A tyrosine at the end of a helix marks this site on a nuclear transport factor 2 family protein from Rhodobacterales. Alanines line the helix leading up to it, and aromatic and aliphatic side chains cluster nearby. The binder is a nanobody, numbered sequentially along its chain rather than by an antibody scheme.

Target: MTHPLPAPIAGYIEEDNAGGDTARWFAEDAEVRDEGSTHEGREAIATWKRAAHAAYDYRSAVTGVEPGAAEGQLIVTCHVTGSFPGGEVMLRYRFTLDDGLIARLEIAP

Starting nanobody: EVQLVESGGGLVQTGDSLRLSCAASGSLSSFDVSAWFRQAPGKQRELVARVRLSGTANYADFAKVRFTISRDTAKQTVYLQMSSLRPEDTAVYYCAVLRLLSVYWGQGTQVTVSS

Predicted structure:
Amino acid sequence: MTHPLPAPIAGYIEEDNAGGDTARWFAEDAEVRDEGSTHEGREAIATWKRAAHAAYDYRSAVTGVEPGAAEGQLIVTCHVTGSFPGGEVMLRYRFTLDDGLIARLEIAP
Amino acid sequence: EVQLVESGGGLVQTGDSLRLSCAASGSLSSFDVSAWFRQAPGKQRELVARVRLSGTANYADFAKVRFTISRDTAKQTVYLQMSSLRPEDTAVYYCAVLRLLSVYWGQGTQVTVSS
């Protein structure tokens, strides 16, 4: 079930689940941080998404939304299903929004 | 964090075989998936092959017959054996390892297949 989210976050999740163009929801100089890796800019972010889908064939369902510590920050909890060990994982997405776009996304379990 | 260093690329002729190696600075068993991707100029990076921690391997359609991915856990190395190479296989080949949605990339190794 989808929770109400700011448009760029909702759009990103919808496009990610559809295998569509997720990069358009990010600022041109946005970054994604996953564990110890950083993906900077729309091209790198698109490459990251392609790799993750190629590896896991996953879908995300939002289960929780809470404000982050910083202004413009939201923490979105997702139940992610796919070809992970165990078939599923819970992930926390820390979004930082700026000017109506995603400026930063940090992903952790 | 992990560092990945690809090697084994080069210029070969149509029909040749080539073995790519990807040396990991850490334990490959820490990752759910080890994989090879490729990217030709002006094109999107695409999956070539992946191998899961379980040992199960999956291939892109163009690679199913001609390429084999394998892993040597003693050497912390991922291999891509390529045979019957064609000019359309020309690309930079990237090693990747993944844990959950986290992706770590190598720097890439160029493979050029001449006619």

Every structure here is computed, and every outcome rests on a prediction of the interface, not on a measured affinity.

That tyrosine is the target's Y56, approached by the nanobody's CDR1 and CDR3 loops. Each mutant is made from the best design so far, the incumbent, and compared with it. All edits are to the nanobody.

## Mutant 1

Q: What does S102R do in CDR3?

A: The ranking barely moves, and the starting design stays. Arginine lies against the target's D34, as serine did. Opposite charges might suggest a salt bridge, but none appears in the model.

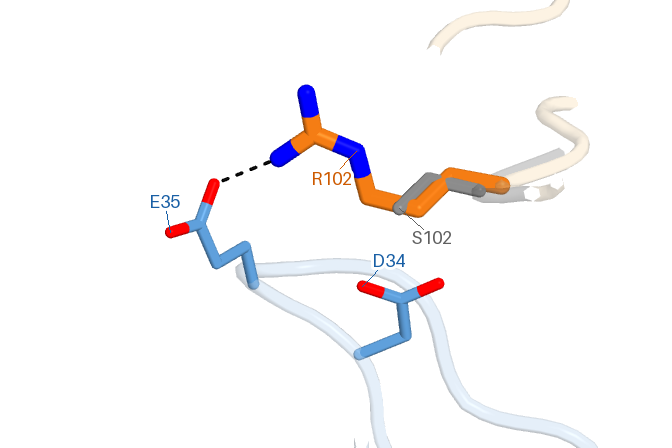
S102R beside target D34 and E35, with the old side chain gray, the new one orange and the target's residues blue. Each close-up shows one of several predicted models, with close polar atoms joined by dashes; some don't hold up in repeat predictions, and the text doesn't count them.

## Mutant 2

Q: How does R52H/L98R/L101F fare, with one edit in CDR2 and two in CDR3?

A: It ranks far worse, and no reliable pose emerges. In the incumbent, R52 hydrogen-bonds to target S83, L98 rests on target A55 and Y56, and L101 sits among target Y58, F84 and L91. Charge or bulk may disrupt those largely nonpolar contacts, but the edits cannot be judged separately.

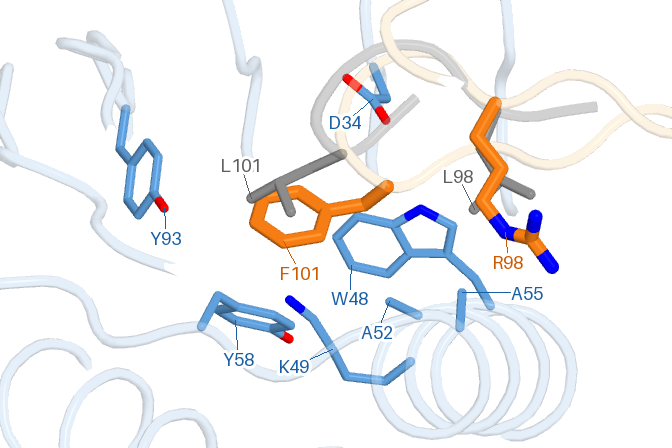
L101F and L98R, with target residues including W48, A55, Y58 and Y93.

## Mutant 3

Q: What about D32F/R52Y/S102H, one edit in each CDR?

A: This is a far poorer predicted binder. F32 adds contact with target F84 but loses aspartate's hydrogen bond to target Y56. Y52 bonds to the target's A55 backbone instead of S83, and H102 reaches target E35 and I107. Meanwhile, the nanobody's L101 leaves target F84, and its V103 loses a backbone bond to target S37. The new contacts may come at the cost of how CDR3 sits.

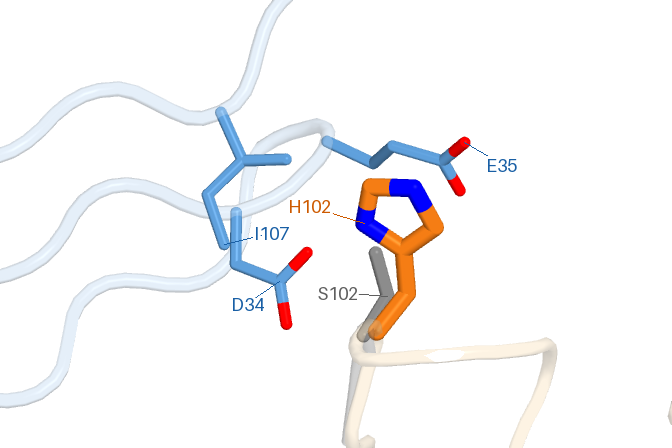
S102H with target D34, E35 and I107.

## Mutant 4

Q: Does D32Y/R50Y/Y104M, again spanning all three CDRs, change the picture?

A: It ranks about level with the incumbent, which stays. Y32 trades the hydrogen bond to target Y56 for one to the target's S83 backbone, and adds contact with F84. Y50 still rests on target A55 but lacks arginine's bonds to the helix backbone. M104 only grazes target S37, giving up bonds to E35 and G36. Gains and losses may cancel.

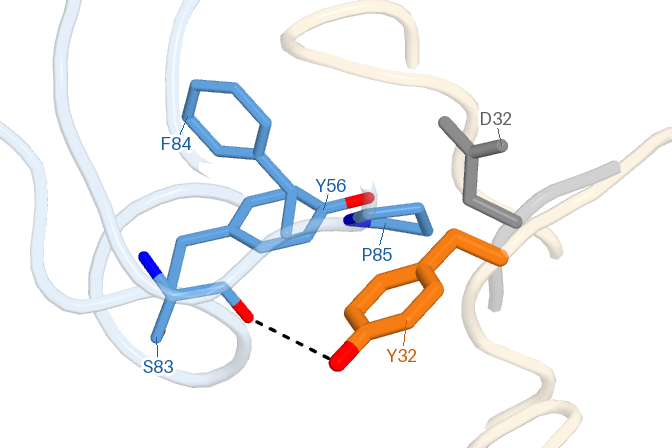
D32Y with target Y56, S83, F84 and P85.

## Mutant 5

Q: What follows from L98G/L100F/S102T, all in CDR3?

A: A much weaker binder is expected, with no trustworthy pose. Glycine removes the side chain that covered target A55 and Y56, phenylalanine enlarges the one against target V89 and P109, and threonine adds a branch beside target D34. A looser or more crowded loop is plausible, though no single edit can be blamed.

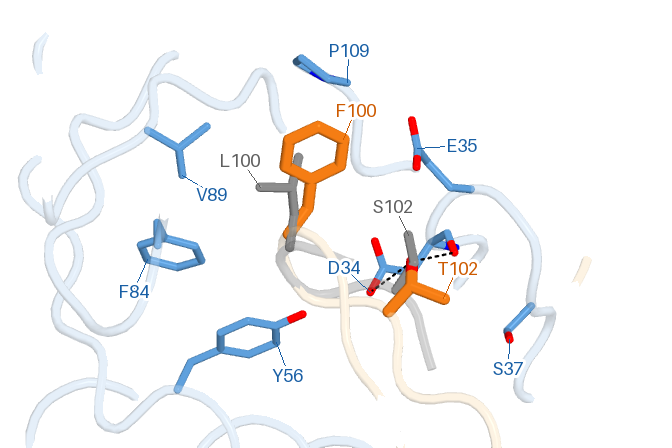
L100F and S102T, with target residues including D34, Y56, V89 and P109.

## Mutant 6

Q: How does F31Y/S34T in CDR1 do together with R52L in CDR2?

A: F31Y/S34T/R52L ranks better and becomes the incumbent. Positions 31 and 34 make no steady target contact before or after. L52 packs against target S83, where arginine made a hydrogen bond, and the nanobody's R50 now bonds to that serine while releasing the target's A54 backbone. In CDR3, R99 gains a backbone bond to target Y56, and L101 settles against the same residue. Leucine may leave room for R50, but this mutant alone cannot assign the credit.

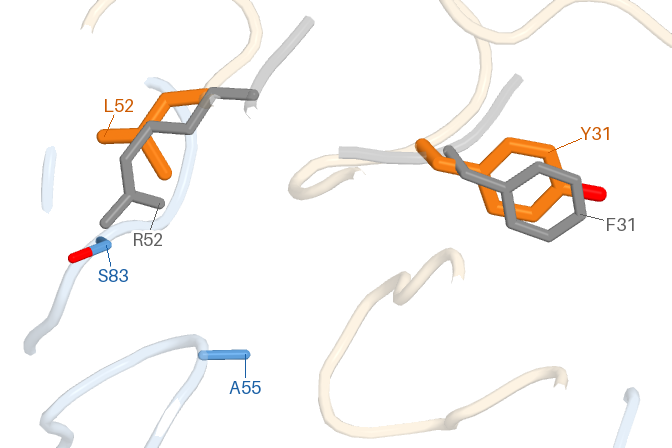
R52L and F31Y with target A55 and S83.

## Mutant 7

Q: What happens when R99A shortens a CDR3 side chain?

A: Predicted binding falls sharply. R99 bonded through its backbone to target Y56, which A99 hardly touches, and the nanobody's R50 and L52 both lose target S83. Alanine offers the same backbone groups, so the side chain probably matters in another way. It may support the loop's shape, or complement target E35, its salt-bridge partner in the starting design.

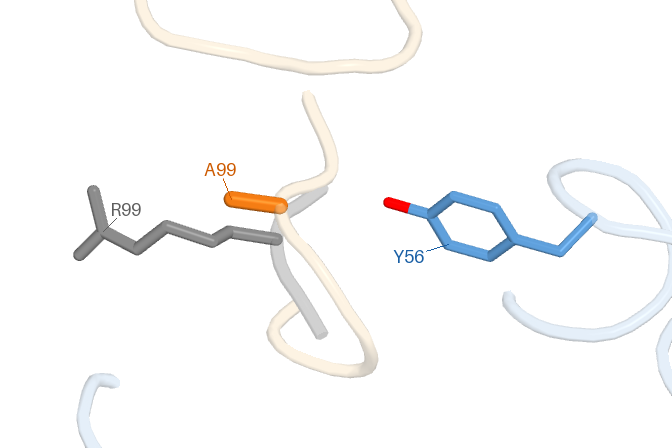
R99A with target Y56.

## Mutant 8

Q: And L98F, one position earlier in CDR3?

A: The mutant is a better predicted binder and takes over as incumbent. Leucine lay on target A55 and Y56. Phenylalanine keeps both and extends to A51, although this position's backbone bond to Y56 is gone. Alanines leave a helix face low and nonpolar, and a broad ring probably covers it more fully.

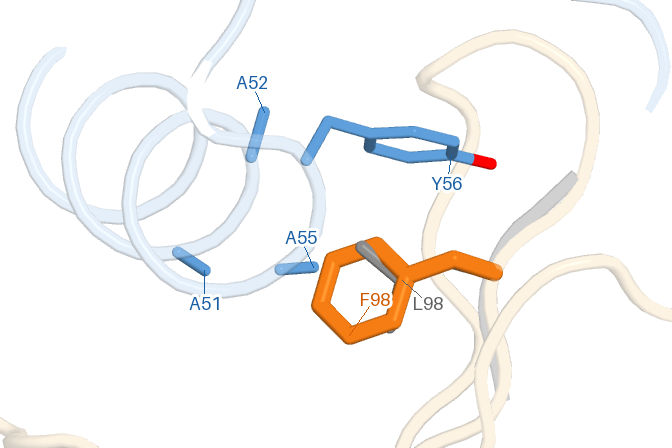
L98F with target A51, A52, A55 and Y56.

## Mutant 9

Q: Where does R50W/L100F/Y104R, in CDR2 and CDR3, land?

A: It ranks far below the incumbent and yields no dependable pose. Tryptophan replaces the arginine bridging target A55 and S83, phenylalanine replaces the leucine on target V89 and P109, and arginine replaces the tyrosine on target G36. L100F also appeared in mutant 5, which makes it a suspect, but it is never tested alone.

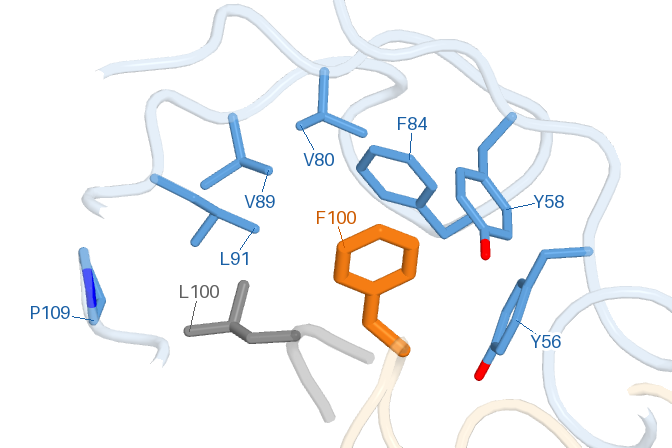
L100F, with target residues including Y56, F84, V89, L91 and P109.

## Mutant 10

Q: What does L100M do at that CDR3 position?

A: It makes no real difference to the ranking, and leucine stays. Methionine keeps the backbone bond to target Y56 and the packing on V89 and P109, and also reaches L91. A flexible nonpolar chain seems to fit, though the extra contact brings no clear gain.

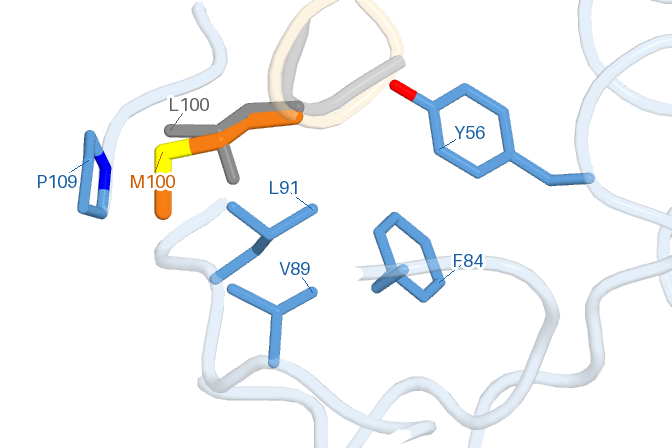
L100M with target Y56, F84, V89, L91 and P109.

## Mutant 11

Q: What if Y104F removes a hydroxyl at the end of CDR3?

A: Predicted binding is essentially unchanged, so the incumbent remains. Tyrosine rested on target G36, while phenylalanine only brushes E35 and S37. The hydroxyl appears to contribute little here.

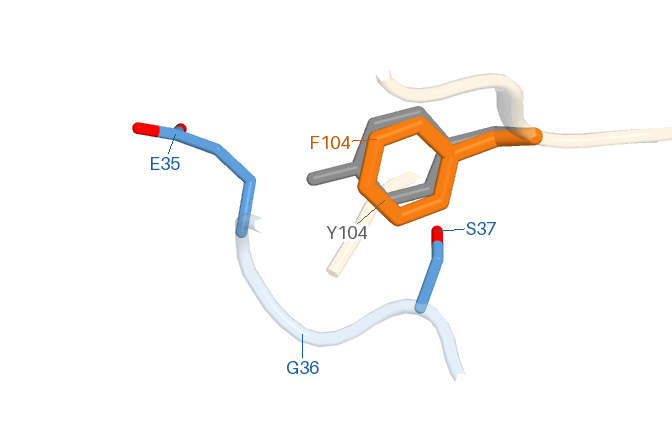
Y104F with target E35, G36 and S37.

## Mutant 12

Q: How does V103Y, next door in CDR3, compare?

A: It is expected to be a far weaker binder, and the model finds no convincing pose. V103 holds target S37 through a backbone hydrogen bond, and in the starting design it also lay against target W48 and A51. Tyrosine is probably too large to fit there with the backbone in place.

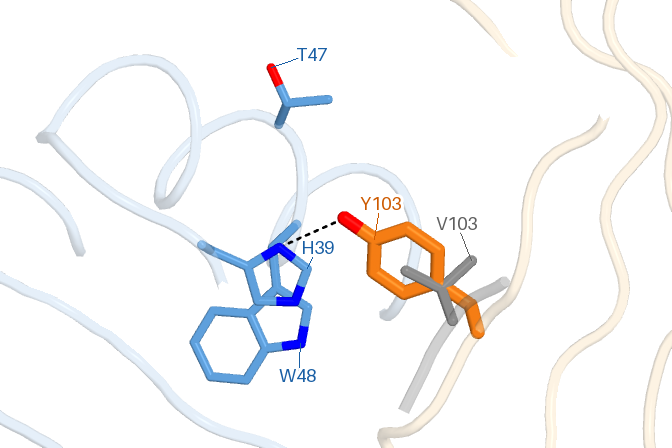
V103Y with target H39, T47 and W48.

## Mutant 13

Q: What does a negative charge in CDR3 do, as in Y104E?

A: The mutant ranks about the same and is not carried forward. Glutamate gives up the contact with target G36 and barely reaches S37. With phenylalanine also tolerated, position 104 looks peripheral to the interface.

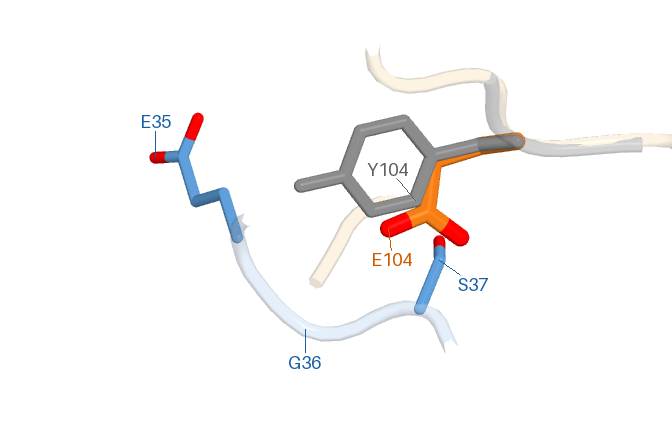
Y104E with target E35, G36 and S37.

## Mutant 14

Q: What comes of D32M in CDR1?

A: It ranks worse. Methionine still packs on target Y56 and P85 but loses the hydrogen bond to Y56. Elsewhere, the nanobody's L100 shifts from target V89 to L91, and its S102 gains backbone-mediated bonds with target D34. A polar anchor at position 32 seems useful, which would also fit mutant 4, where tyrosine found a substitute bond.

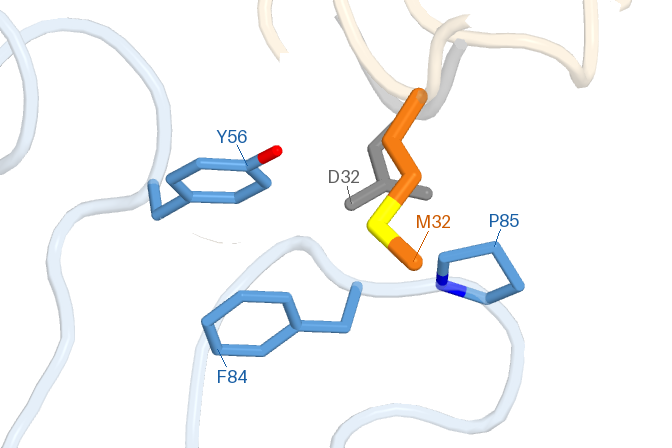
D32M with target Y56, F84 and P85.

## Mutant 15

Q: How does V33P/L52F/F98M, one edit per CDR, turn out?

A: The result is a much poorer predicted binder. P33 keeps valine's contacts with target A55 and Y56, but the neighbouring D32 now holds Y56 only by a backbone bond. F52 leaves target S83 and just skims A55, and the nanobody's R50 loses S83 too. M98 no longer reaches target A51. Any of these losses could contribute.

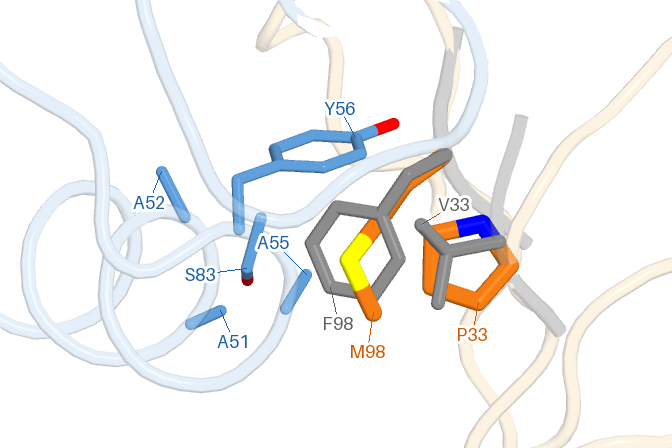
F98M and V33P with target A51, A52, A55, Y56 and S83.

## Mutant 16

Q: What if L52R restores the original CDR2 arginine?

A: It ranks far worse. R52 regains its hydrogen bond to target S83, while the nanobody's R50 loses that serine and returns to the target's A54 backbone. L101 in CDR3 also stops packing on target Y56. This single edit shows that leucine matters in the incumbent, perhaps because two neighbouring arginines compete for one serine.

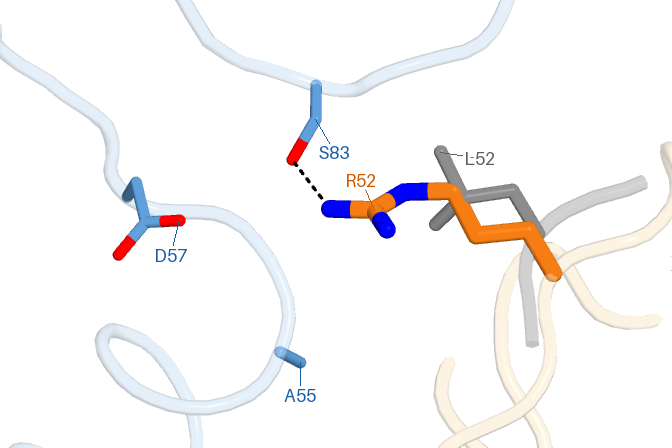
L52R with target A55, D57 and S83.

## Mutant 17

Q: What is the effect of S30N/Y31F/V33G, all in CDR1?

A: A weaker binder is expected. Positions 30 and 31 have no steady target contact in either form. G33 loses valine's packing on target A55 and Y56, and the nanobody's F98 slips off target A51. Position 33 is the likeliest cause, though the edits come together.

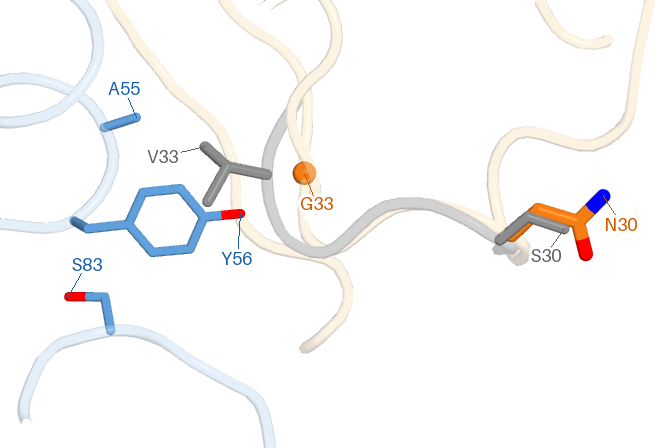
V33G and S30N with target A55, Y56 and S83.

## Mutant 18

Q: What does V33G do by itself?

A: It too ranks worse. Again this CDR1 position loses target A55 and Y56, and the nanobody's F98 loses target A51. The glycine is therefore enough to lower the ranking. Valine probably both covers the helix and helps position the ring of F98.

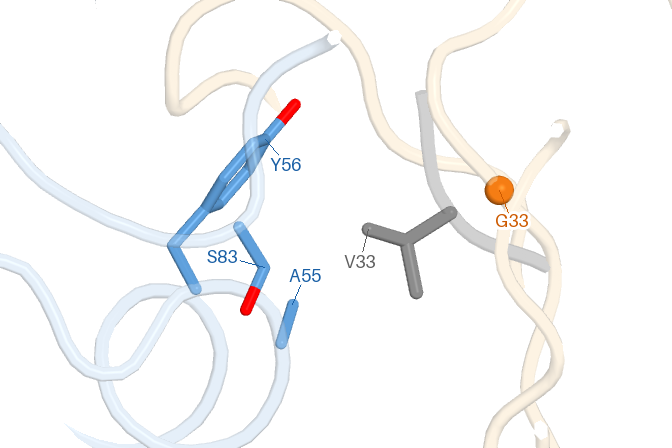
V33G with target A55, Y56 and S83.

## What this target wants

The best design is mutant 8, carrying F31Y/S34T/R52L/L98F. It ranks far better than the start, and its interface is predicted with confidence.

Final nanobody: EVQLVESGGGLVQTGDSLRLSCAASGSLSSYDVTAWFRQAPGKQRELVARVLLSGTANYADFAKVRFTISRDTAKQTVYLQMSSLRPEDTAVYYCAVFRLLSVYWGQGTQVTVSS

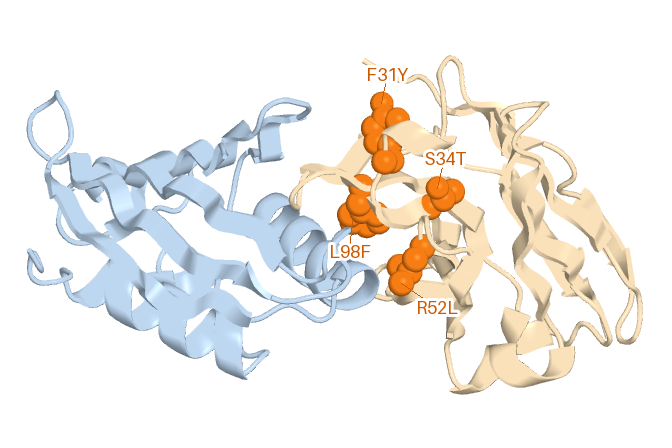
The whole final complex, with the target pale blue, the binder pale orange and the side chains that differ from the start as orange spheres.

The predictions favor a nanobody that surrounds the target's Y56 and covers the alanine face before it. That means an aromatic ring at nanobody position 98, a small nonpolar side chain such as valine at 33, and a hydrogen-bonding one such as aspartate at 32. Framework F37, L47 and W105 complete the cover over target A51 and A54.

In CDR2, they favor leucine at 52, with R50 linking the target's A55 backbone to S83. In CDR3, they favor arginine at 99, leucine or methionine at 100, and compact valine at 103, all bonding to the target through the backbone. The nanobody's L101 nestles among target Y56, Y58, F84 and L91, though it is never edited alone. Positions 102 and 104 tolerate the single edits tried.

The predictions argue against glycine at 33, methionine at 32, arginine at 52, alanine at 99 and tyrosine at 103. Phenylalanine at 100 or 101 is doubtful, but on the evidence of combined edits only.